Interviewer: The target is a bacterial acylphosphatase: MRDRAARRGLISGRVQGVYYRESTRQQAQRLGVTGWVRNLADGRVECHLEGSVEALTHMERWLWQGPTAAQVTGVVLEEVACEGLTDFQVRRKDA

The starting nanobody, numbered sequentially along its chain, is: EVQLVESGGGLVQPGGSLTLSCAASGFTVSSATMAWYRQAPGKKRELVAYIGSSGNTLYMKSVKGRFTISRDNAKNSVYLQMNSLRAEDTAVYYCAAWLFTSPETYWGQGTLVTVSS

In silico complex, binder last:
């Protein structure tokens, strides 16, 4: 009930093959955000982020930056139901 | 069809103010990420500010405290209030949108802002 929320995100730009997924996992760990991140066939990165509203707000700001090699051109997030995830995973399979 | 139409650009003196508007059609601004970009002559287009579907905002460092992005869901529009304008703010300003349904970035036509004595 508390302050926990979940967001589904899609990140556009030069965001695959630039350590974006692993960098996302590391940032999520620092902020106490759980969920997952994966590459999509259309060139975007997709994520599920779960945590406090404050942590998710900081996470969104970071998604726009990404790691040094990335060139983020767009981020879109929507609220989704919490799944009770306890870790953050990098997923390898494309959708 | 997705369309973005900017307006409100013009000539203004340093220290002055302008409000840019972006009227959106073909989607609901409250379900998208909306942003303002600008491009000065000879430079790359750069992010100025964005507003996410949750209302969360971000500003580039040089405009923080001077510019405000806002959204009016009833008018399906976004705005950029620009205060304390400086010569380096001179650029063509573009409205941009990202939707969940497409990997495409949608752009408006741009509106010119000139800050000059």
């Amino acid at each position: 009930m508390r302050d926990r929320a979940a967001r589904r995100g899609l990140i556009s730009g030069r965001v695959q093959g630039v350590y974006y997924r692993e960098s996302t996992r590391q940032q999520a760990q620092r902020l106490g955000v759980t969920g997952w991140v994966r590459n999509l066939a259309d060139g975007r990165v997709e994520c599920h982020l779960e945590g406090s509203v404050e942590a998710l707000t900081h996470m969104e700001r970071w998604l726009w930056q990404g790691p040094t090699a990335a060139q983020v051109t767009g981020v879109v997030l929507e609220e989704v139901a919490c799944e009770g995830l306890t870790d953050f995973q990098v997923r390898r399979k494309d959708a | 069809e997705v369309q973005l139409v900017e307006s409100g650009g013009g000539l203004v003196q340093p220290g002055g103010s302008l409000t840019l508007s972006c009227a959106a059609s073909g989607f609901t601004v409250s379900s998208a990420t909306m942003a303002w970009y600008r491009q000065a002559p000879g430079k790359k287009r750069e992010l100025v500010a964005y507003i996410g579907s949750s209302g969360n905002t971000l500003y580039m460092k040089s405009v923080k405290g001077r510019f405000t992005i806002s959204r009016d869901n009833a008018k399906n529009s976004v705005y950029l209030q620009m205060n304390s304008l400086r010569a380096e703010d001179t650029a063509v300003y573009y409205c941009a949108a990202w939707l969940f349904t497409s990997p495409e970035t949608y752009w408006g036509q741009g509106t010119l802002v000139t800050v000059s004595s």

Designer: Every structure and binding outcome here is computed, and none comes from a measurement.

Interviewer: Binder L58 rests on target R61, F100 on target R8, L10 and V76 to E78, and P103 on target R44. Do L58→V, F100→V and P103→Y together strengthen binding?

Designer: No, predicted binding gets much weaker, and the variant has no reliable placement. The valines may leave gaps, or the tyrosine may disturb CDR3, but I can't separate their effects.

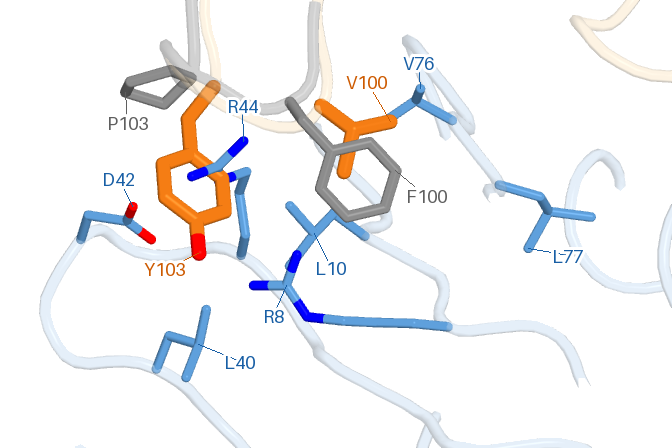
F100→V and P103→Y are overlaid on the parent pose near target L10, R44 and V76, with old side chains gray, new ones orange and target residues blue. Only one of the repeated predictions is pictured each time, with dashes for its possible hydrogen bonds; the description keeps to bonds found in a majority of the models.

Interviewer: Binder S53 hydrogen-bonds to the target's L77 backbone, and L58 touches target R61. Binder W98 covers target W64, T73 and G74, bonding to the T73 backbone. Do S53→A, L58→K and W98→Y improve complementarity?

Designer: No, modelled binding worsens, and the docking is uncertain. Possible costs include the lost serine hydroxyl, a positive lysine beside target R61 and a smaller ring at position 98.

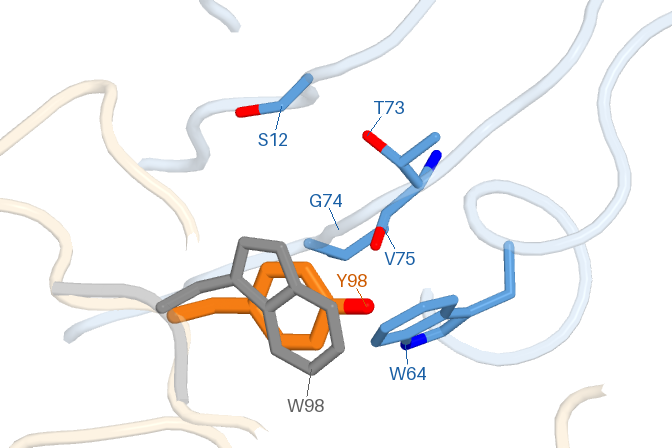
W98→Y is overlaid on the parent pose near target W64, T73 and G74.

Interviewer: Binder F100 lies across the target strands carrying L10 and V76. Is the F100→Y variant predicted to be the better binder?

Designer: No, it is predicted comparable, so the parent sequence stays. Tyrosine still meets target R8, L10, V76 and E78, though no longer L77. Its hydroxyl gains no hydrogen bond and seems to add little.

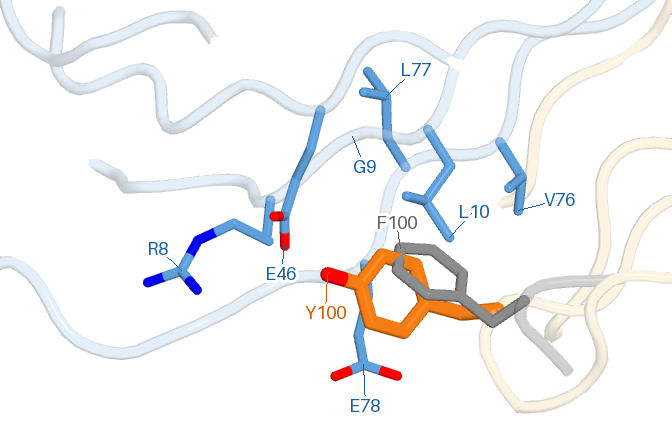
F100→Y is shown with target R8, L10, V76 and E78.

Interviewer: Binder N56 hydrogen-bonds to target E60, L58 touches target R61, and F100 covers those strands. Say what N56→S, L58→Y and F100→W do to the interaction.

Designer: They tighten it in the prediction, and this becomes the parent sequence. S56 keeps the bond to target E60, while Y58 has no lasting partner. W100 retains the phenylalanine's contacts, adds target G9 and bonds through its backbone to target R44. That bond may help, but no single mutation can take the credit.

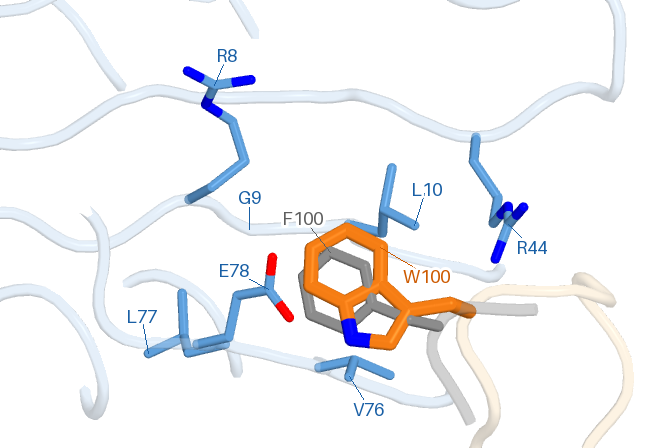
F100→W is shown with target G9, L10, R44 and V76.

Interviewer: Binder W100 now spans target R8 to L10 and V76 to E78. Does W100→L strengthen binding?

Designer: Yes, it strengthens predicted binding, and L100 joins the parent sequence. Leucine touches only target L10, V76 and E78 but keeps the backbone bond to R44, and binder T33 gains contact with target V76. A compact hydrophobic side chain may cover the essential patch while letting neighbouring loops settle closer.

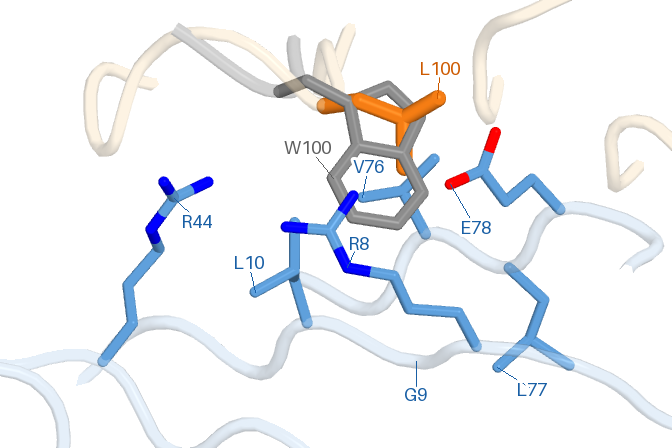
W100→L is shown with target L10, R44, V76 and E78.

Interviewer: Binder S56 hydrogen-bonds to E60 on the target's helix. Does S56→R improve complementarity?

Designer: No, computed binding worsens. The arginine bonds to target T57 instead of E60 and sits near the positive target R7, while binder Y37 gains a bond to the target's T73 backbone. In this setting, arginine probably pays for repulsion without the compensation of engaging E60.

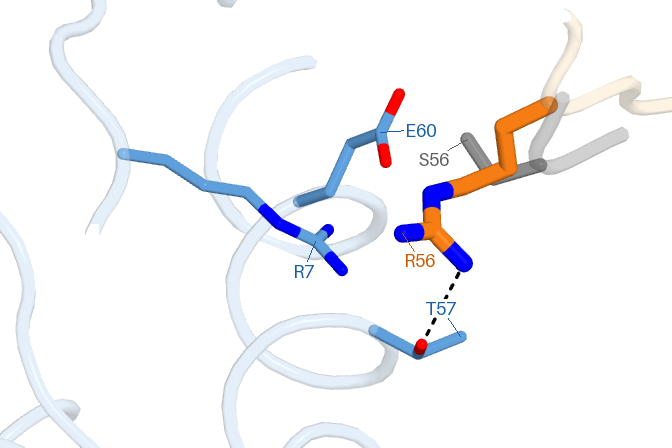
S56→R is shown with target R7, T57 and E60.

Interviewer: Binder S54 only grazes target R7 and E60, while P103 leans on target R44. Is the variant with S54→Y and P103→F predicted to be the better binder?

Designer: No, it is predicted far worse, with no dependable pose. Either large ring might crowd the interface, and losing proline could loosen CDR3.

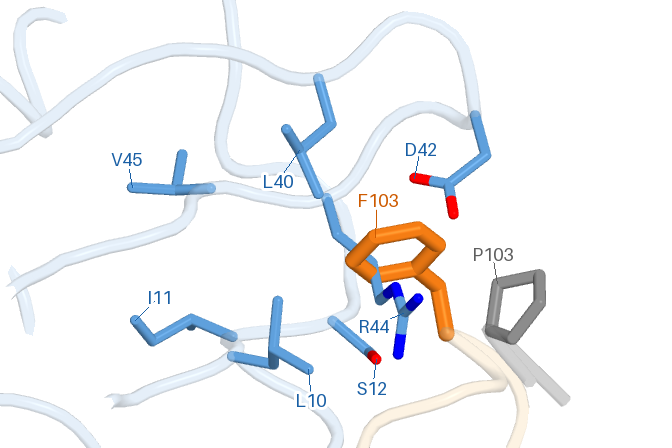
P103→F is overlaid on the parent pose near target D42 and R44.

Interviewer: Binder W98 lies against target W64, T73 and G74. Say what W98→M does to the interaction.

Designer: It loosens the modelled interaction. Methionine reaches target W64 and G74 but loses both the contact and the hydrogen bond with T73, and binder T33 slips off target W64. A flexible chain seems a poor substitute for the broad, flat indole.

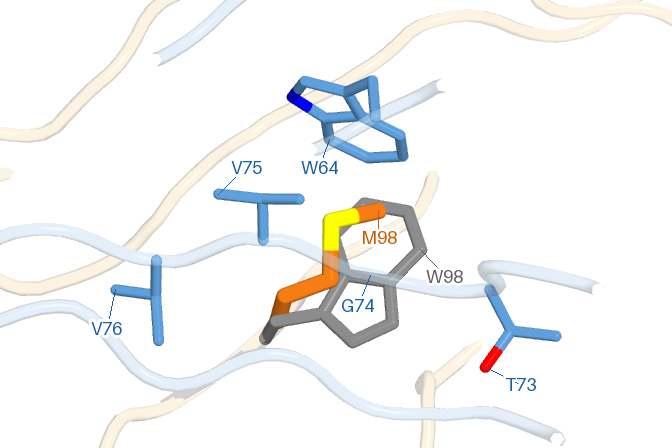
W98→M is shown with target W64, T73 and G74.

Interviewer: In CDR1, binder T33 touches target W64 and V76 and bonds to the V75 backbone. Does T33→I strengthen binding?

Designer: No, binding is expected to get much weaker, and no trustworthy complex emerges. Isoleucine replaces the hydroxyl with a bulkier hydrocarbon group, probably leaving the target backbone without a partner in a tight space.

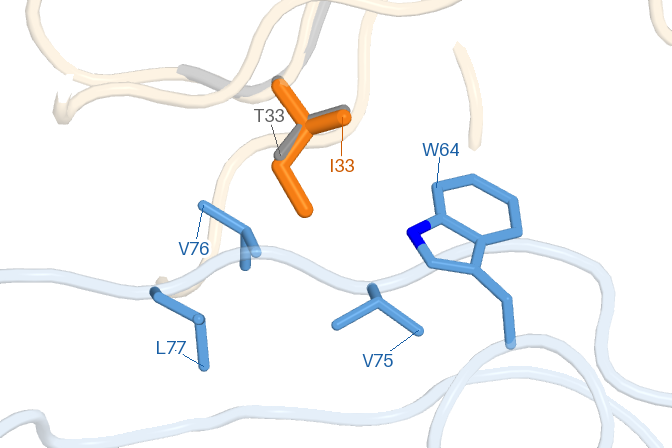
T33→I is overlaid on the parent pose near target W64, V75 and V76.

Interviewer: Back at binder W98, whose ring stretches from target W64 to T73, does W98→A improve complementarity?

Designer: No, predicted binding worsens sharply. Alanine touches only target G74, and binder T33 loses target V76. Binder Y37 and T105 gain hydrogen bonds to target T73, but these apparently cannot replace the missing bulk. That fits the milder loss with methionine.

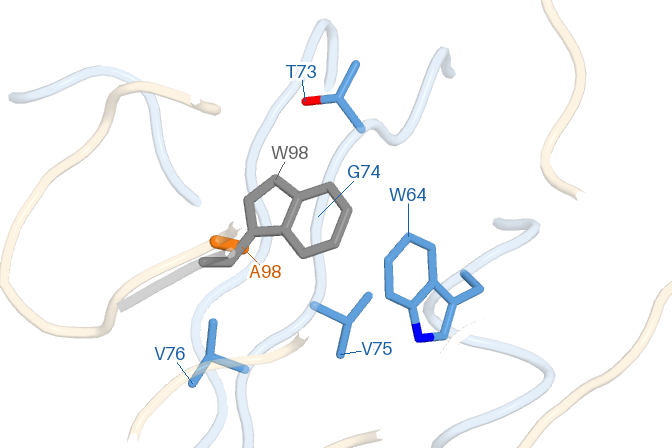
W98→A is shown with target W64, T73, G74 and V76.

Interviewer: Binder Y58 has no regular contact, W98 covers target W64, T73 and G74, and P103 meets target R44. Is the variant with Y58→D, W98→Y and P103→H predicted to bind better?

Designer: No, it is predicted far worse. Yet D58 touches target R61, Y98 keeps the tryptophan's contacts and adds target V76, and H103 bonds to target D42 and R44. Binder L100 does lose its backbone bond to R44, but the contacts don't explain so large a drop.

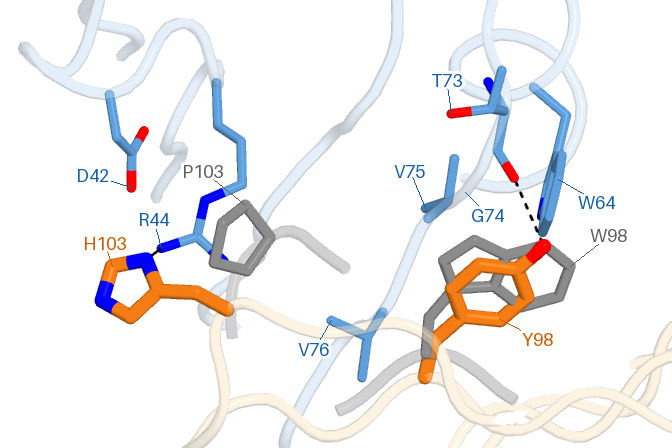
W98→Y and P103→H are shown with target D42, R44, W64 and T73.

Interviewer: Binder Y58 lacks a steady partner, P103 rests on target R44, and T105 just brushes target T73. Say what Y58→L, P103→G and T105→P do to the interaction.

Designer: They loosen it greatly in the prediction, leaving no clear binding mode. Glycine frees the backbone where proline restrained it, and the new proline restrains it elsewhere, so CDR3 may change shape.

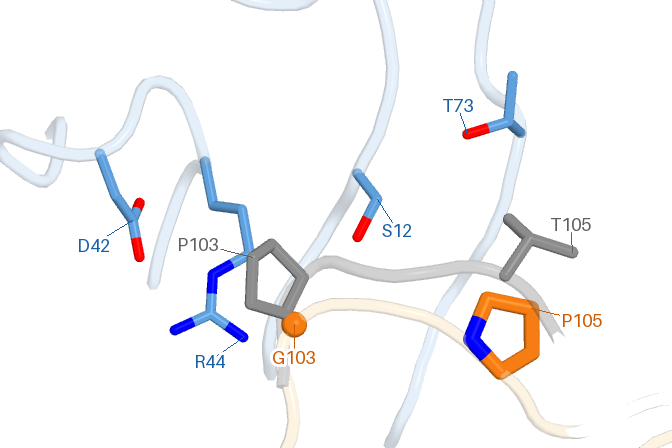
P103→G and T105→P are shown with target D42, R44 and T73.

Interviewer: Binder G52 hardly reaches target E60, and L100 sits on target L10, V76 and E78. Do G52→N and L100→H strengthen binding?

Designer: No, computed binding gets weaker. H100 keeps the leucine's contacts and adds a hydrogen bond to target E78. Binder N52 and Y50 bond to target E60, but S56 lets go of it, and binder T33 loses target W64. The new bonds may not repay those losses and the cost of burying polar groups.

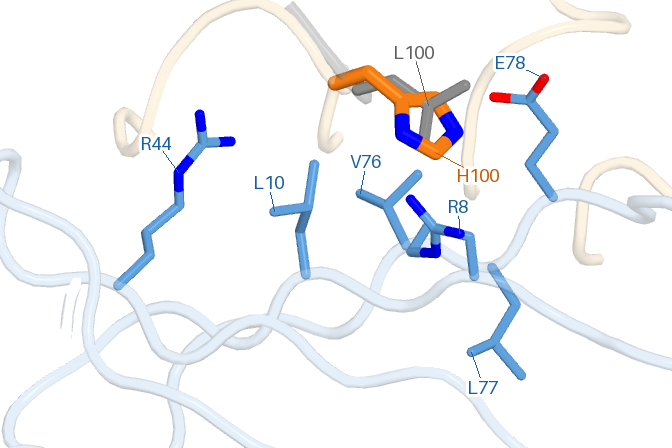
L100→H is shown with target L10, R44, V76 and E78.

Interviewer: Binder L99 lightly contacts target R44 and V76, beside L100 on the target's L10 patch. Do L99→W and L100→M improve complementarity?

Designer: No, modelled binding worsens greatly, and the placement is too uncertain to read contacts. Tryptophan may not fit at position 99, though the methionine could contribute too.

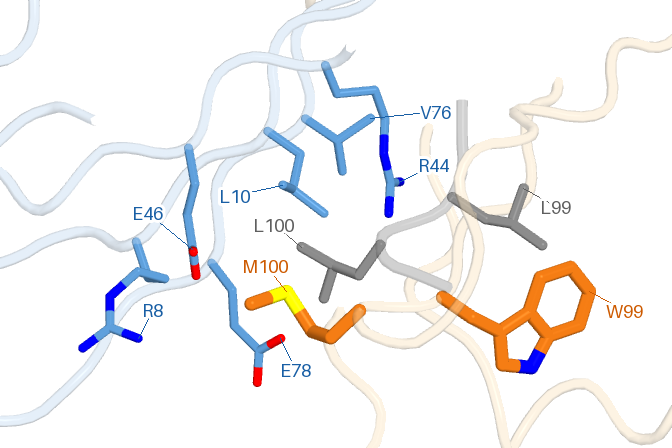
L99→W and L100→M are shown with target L10, R44 and V76.

Interviewer: Binder S102 bonds through its backbone to target R44, and binder P103 rests against the same arginine. Is the variant with S102→Y and P103→F predicted to be the better binder?

Designer: No, it is predicted far worse and finds no convincing position on the target. Two adjacent rings may distort this end of CDR3. Every variant so far that replaces P103 fares badly, though none changes it alone.

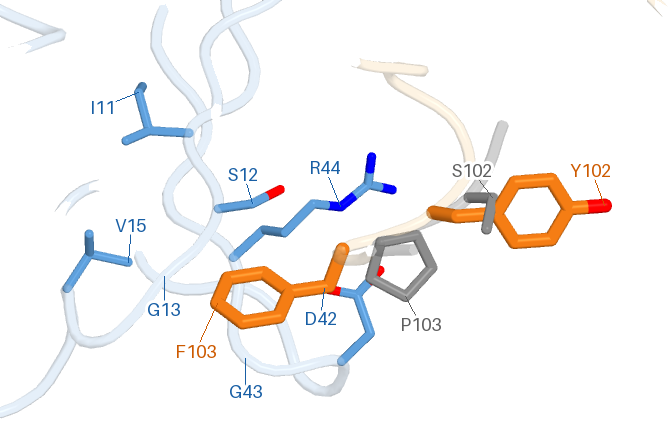
S102→Y and P103→F are overlaid on the parent pose near target S12, D42 and R44.

Interviewer: Binder Y50 lies against target E60 and W64, hydrogen-bonding to W64. Binder W98 also meets W64, and L100 covers target L10, V76 and E78. Say what Y50→F, W98→Y and L100→F do to the interaction.

Designer: They greatly loosen the modelled interaction. F50 keeps its packing without the hydrogen bond, Y98 preserves the old contacts, and F100 adds target R8 and L77. The backbone bonds from binder positions 100 and 102 to target R44 disappear, as does binder T33's contact with target W64. These losses may add up.

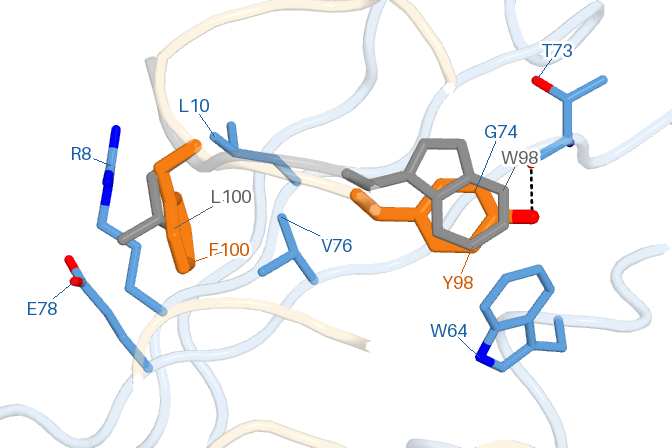
W98→Y and L100→F are shown with target L10, W64, T73 and V76.

Interviewer: Binder Y50 has its ring against the target's helix and its hydroxyl bonded to target W64. Does Y50→F alone strengthen binding?

Designer: No, predicted binding gets much weaker, with no reliable pose. Only the hydroxyl is removed, so its bond to target W64 probably helps anchor the binder. That loss could also account for much of the previous variant's drop.

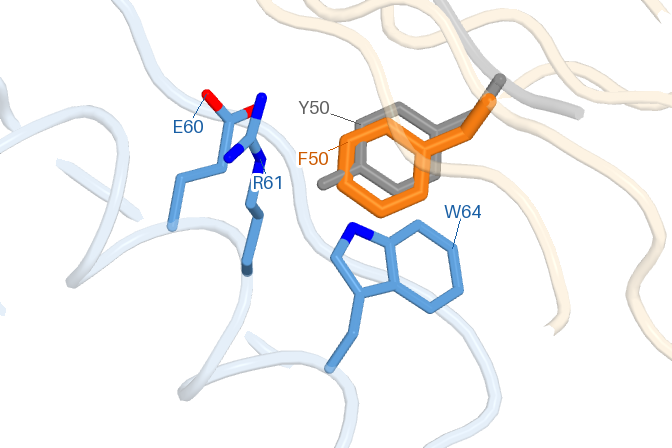
Y50→F is shown with target E60, R61 and W64.

Interviewer: In CDR2, binder S53 bonds to the target's L77 backbone, and binder S56 to target E60. Do S53→R and S56→R improve complementarity?

Designer: Yes, computed binding improves, and both join the parent sequence. R53 keeps the backbone bond and adds contact with target V76. R56 is again near target R7, but now forms a salt bridge with E60. Binder Y50 gains a bond to target E60 and Y37 one to the T73 backbone, while binder W98 and L100 lose their hydrogen bonds. Since S56→R alone fares worse, R53 may shift the loop so that R56 reaches the glutamate.

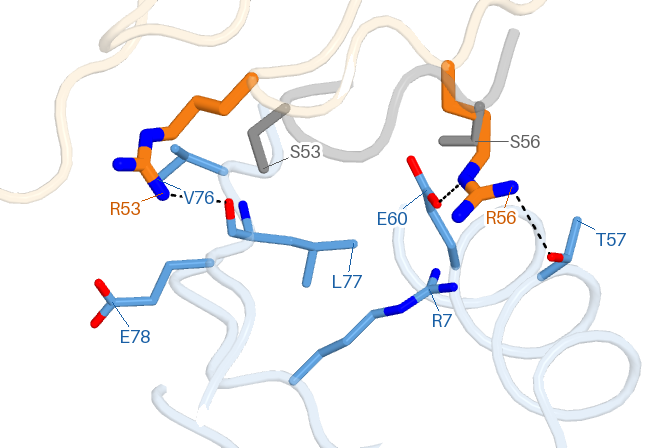
S53→R and S56→R are shown with target R7, E60, V76 and L77.

Interviewer: Which design comes out best overall?

Designer: That last variant, which differs from the start by S53→R, N56→R, L58→Y and F100→L. It is predicted to bind far better than the start, with moderate confidence in the interface. Its sequence is: EVQLVESGGGLVQPGGSLTLSCAASGFTVSSATMAWYRQAPGKKRELVAYIGRSGRTYYMKSVKGRFTISRDNAKNSVYLQMNSLRAEDTAVYYCAAWLLTSPETYWGQGTLVTVSS

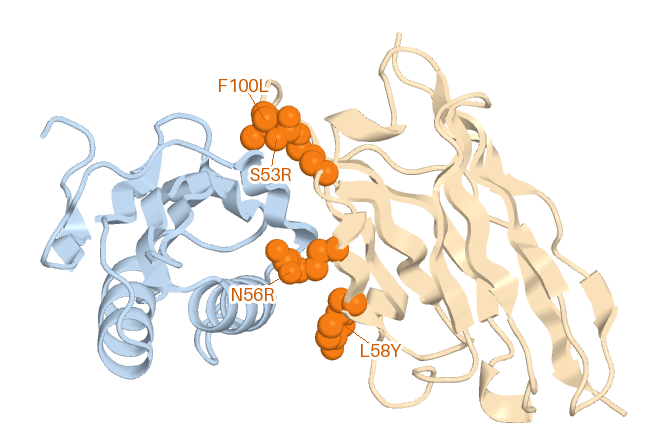
The final complex is shown with the target pale blue, the binder pale orange and the side chains that differ from the start as orange spheres.

Interviewer: What does this target want from a binder?

Designer: The predictions favor a core around target W64 and the strand from T73 to E78. On the binder, that means a broad tryptophan at 98, a small hydroxyl-bearing threonine at 33 and a tyrosine at 50, hydroxyl included. At 100, compact leucine suits target L10 and V76 better than tryptophan does. Binder S102 and P103 seem best left to hold target R44, and arginine at 56 is favored alongside arginine at 53, where it pairs with target E60.

They argue against removing the hydroxyls at 33 and 50, shrinking position 98, or placing a positive charge near target R7 without an acidic partner. Large rings at binder positions 54, 99, 102 and 103 also look unfavorable, though that rests only on combined mutations.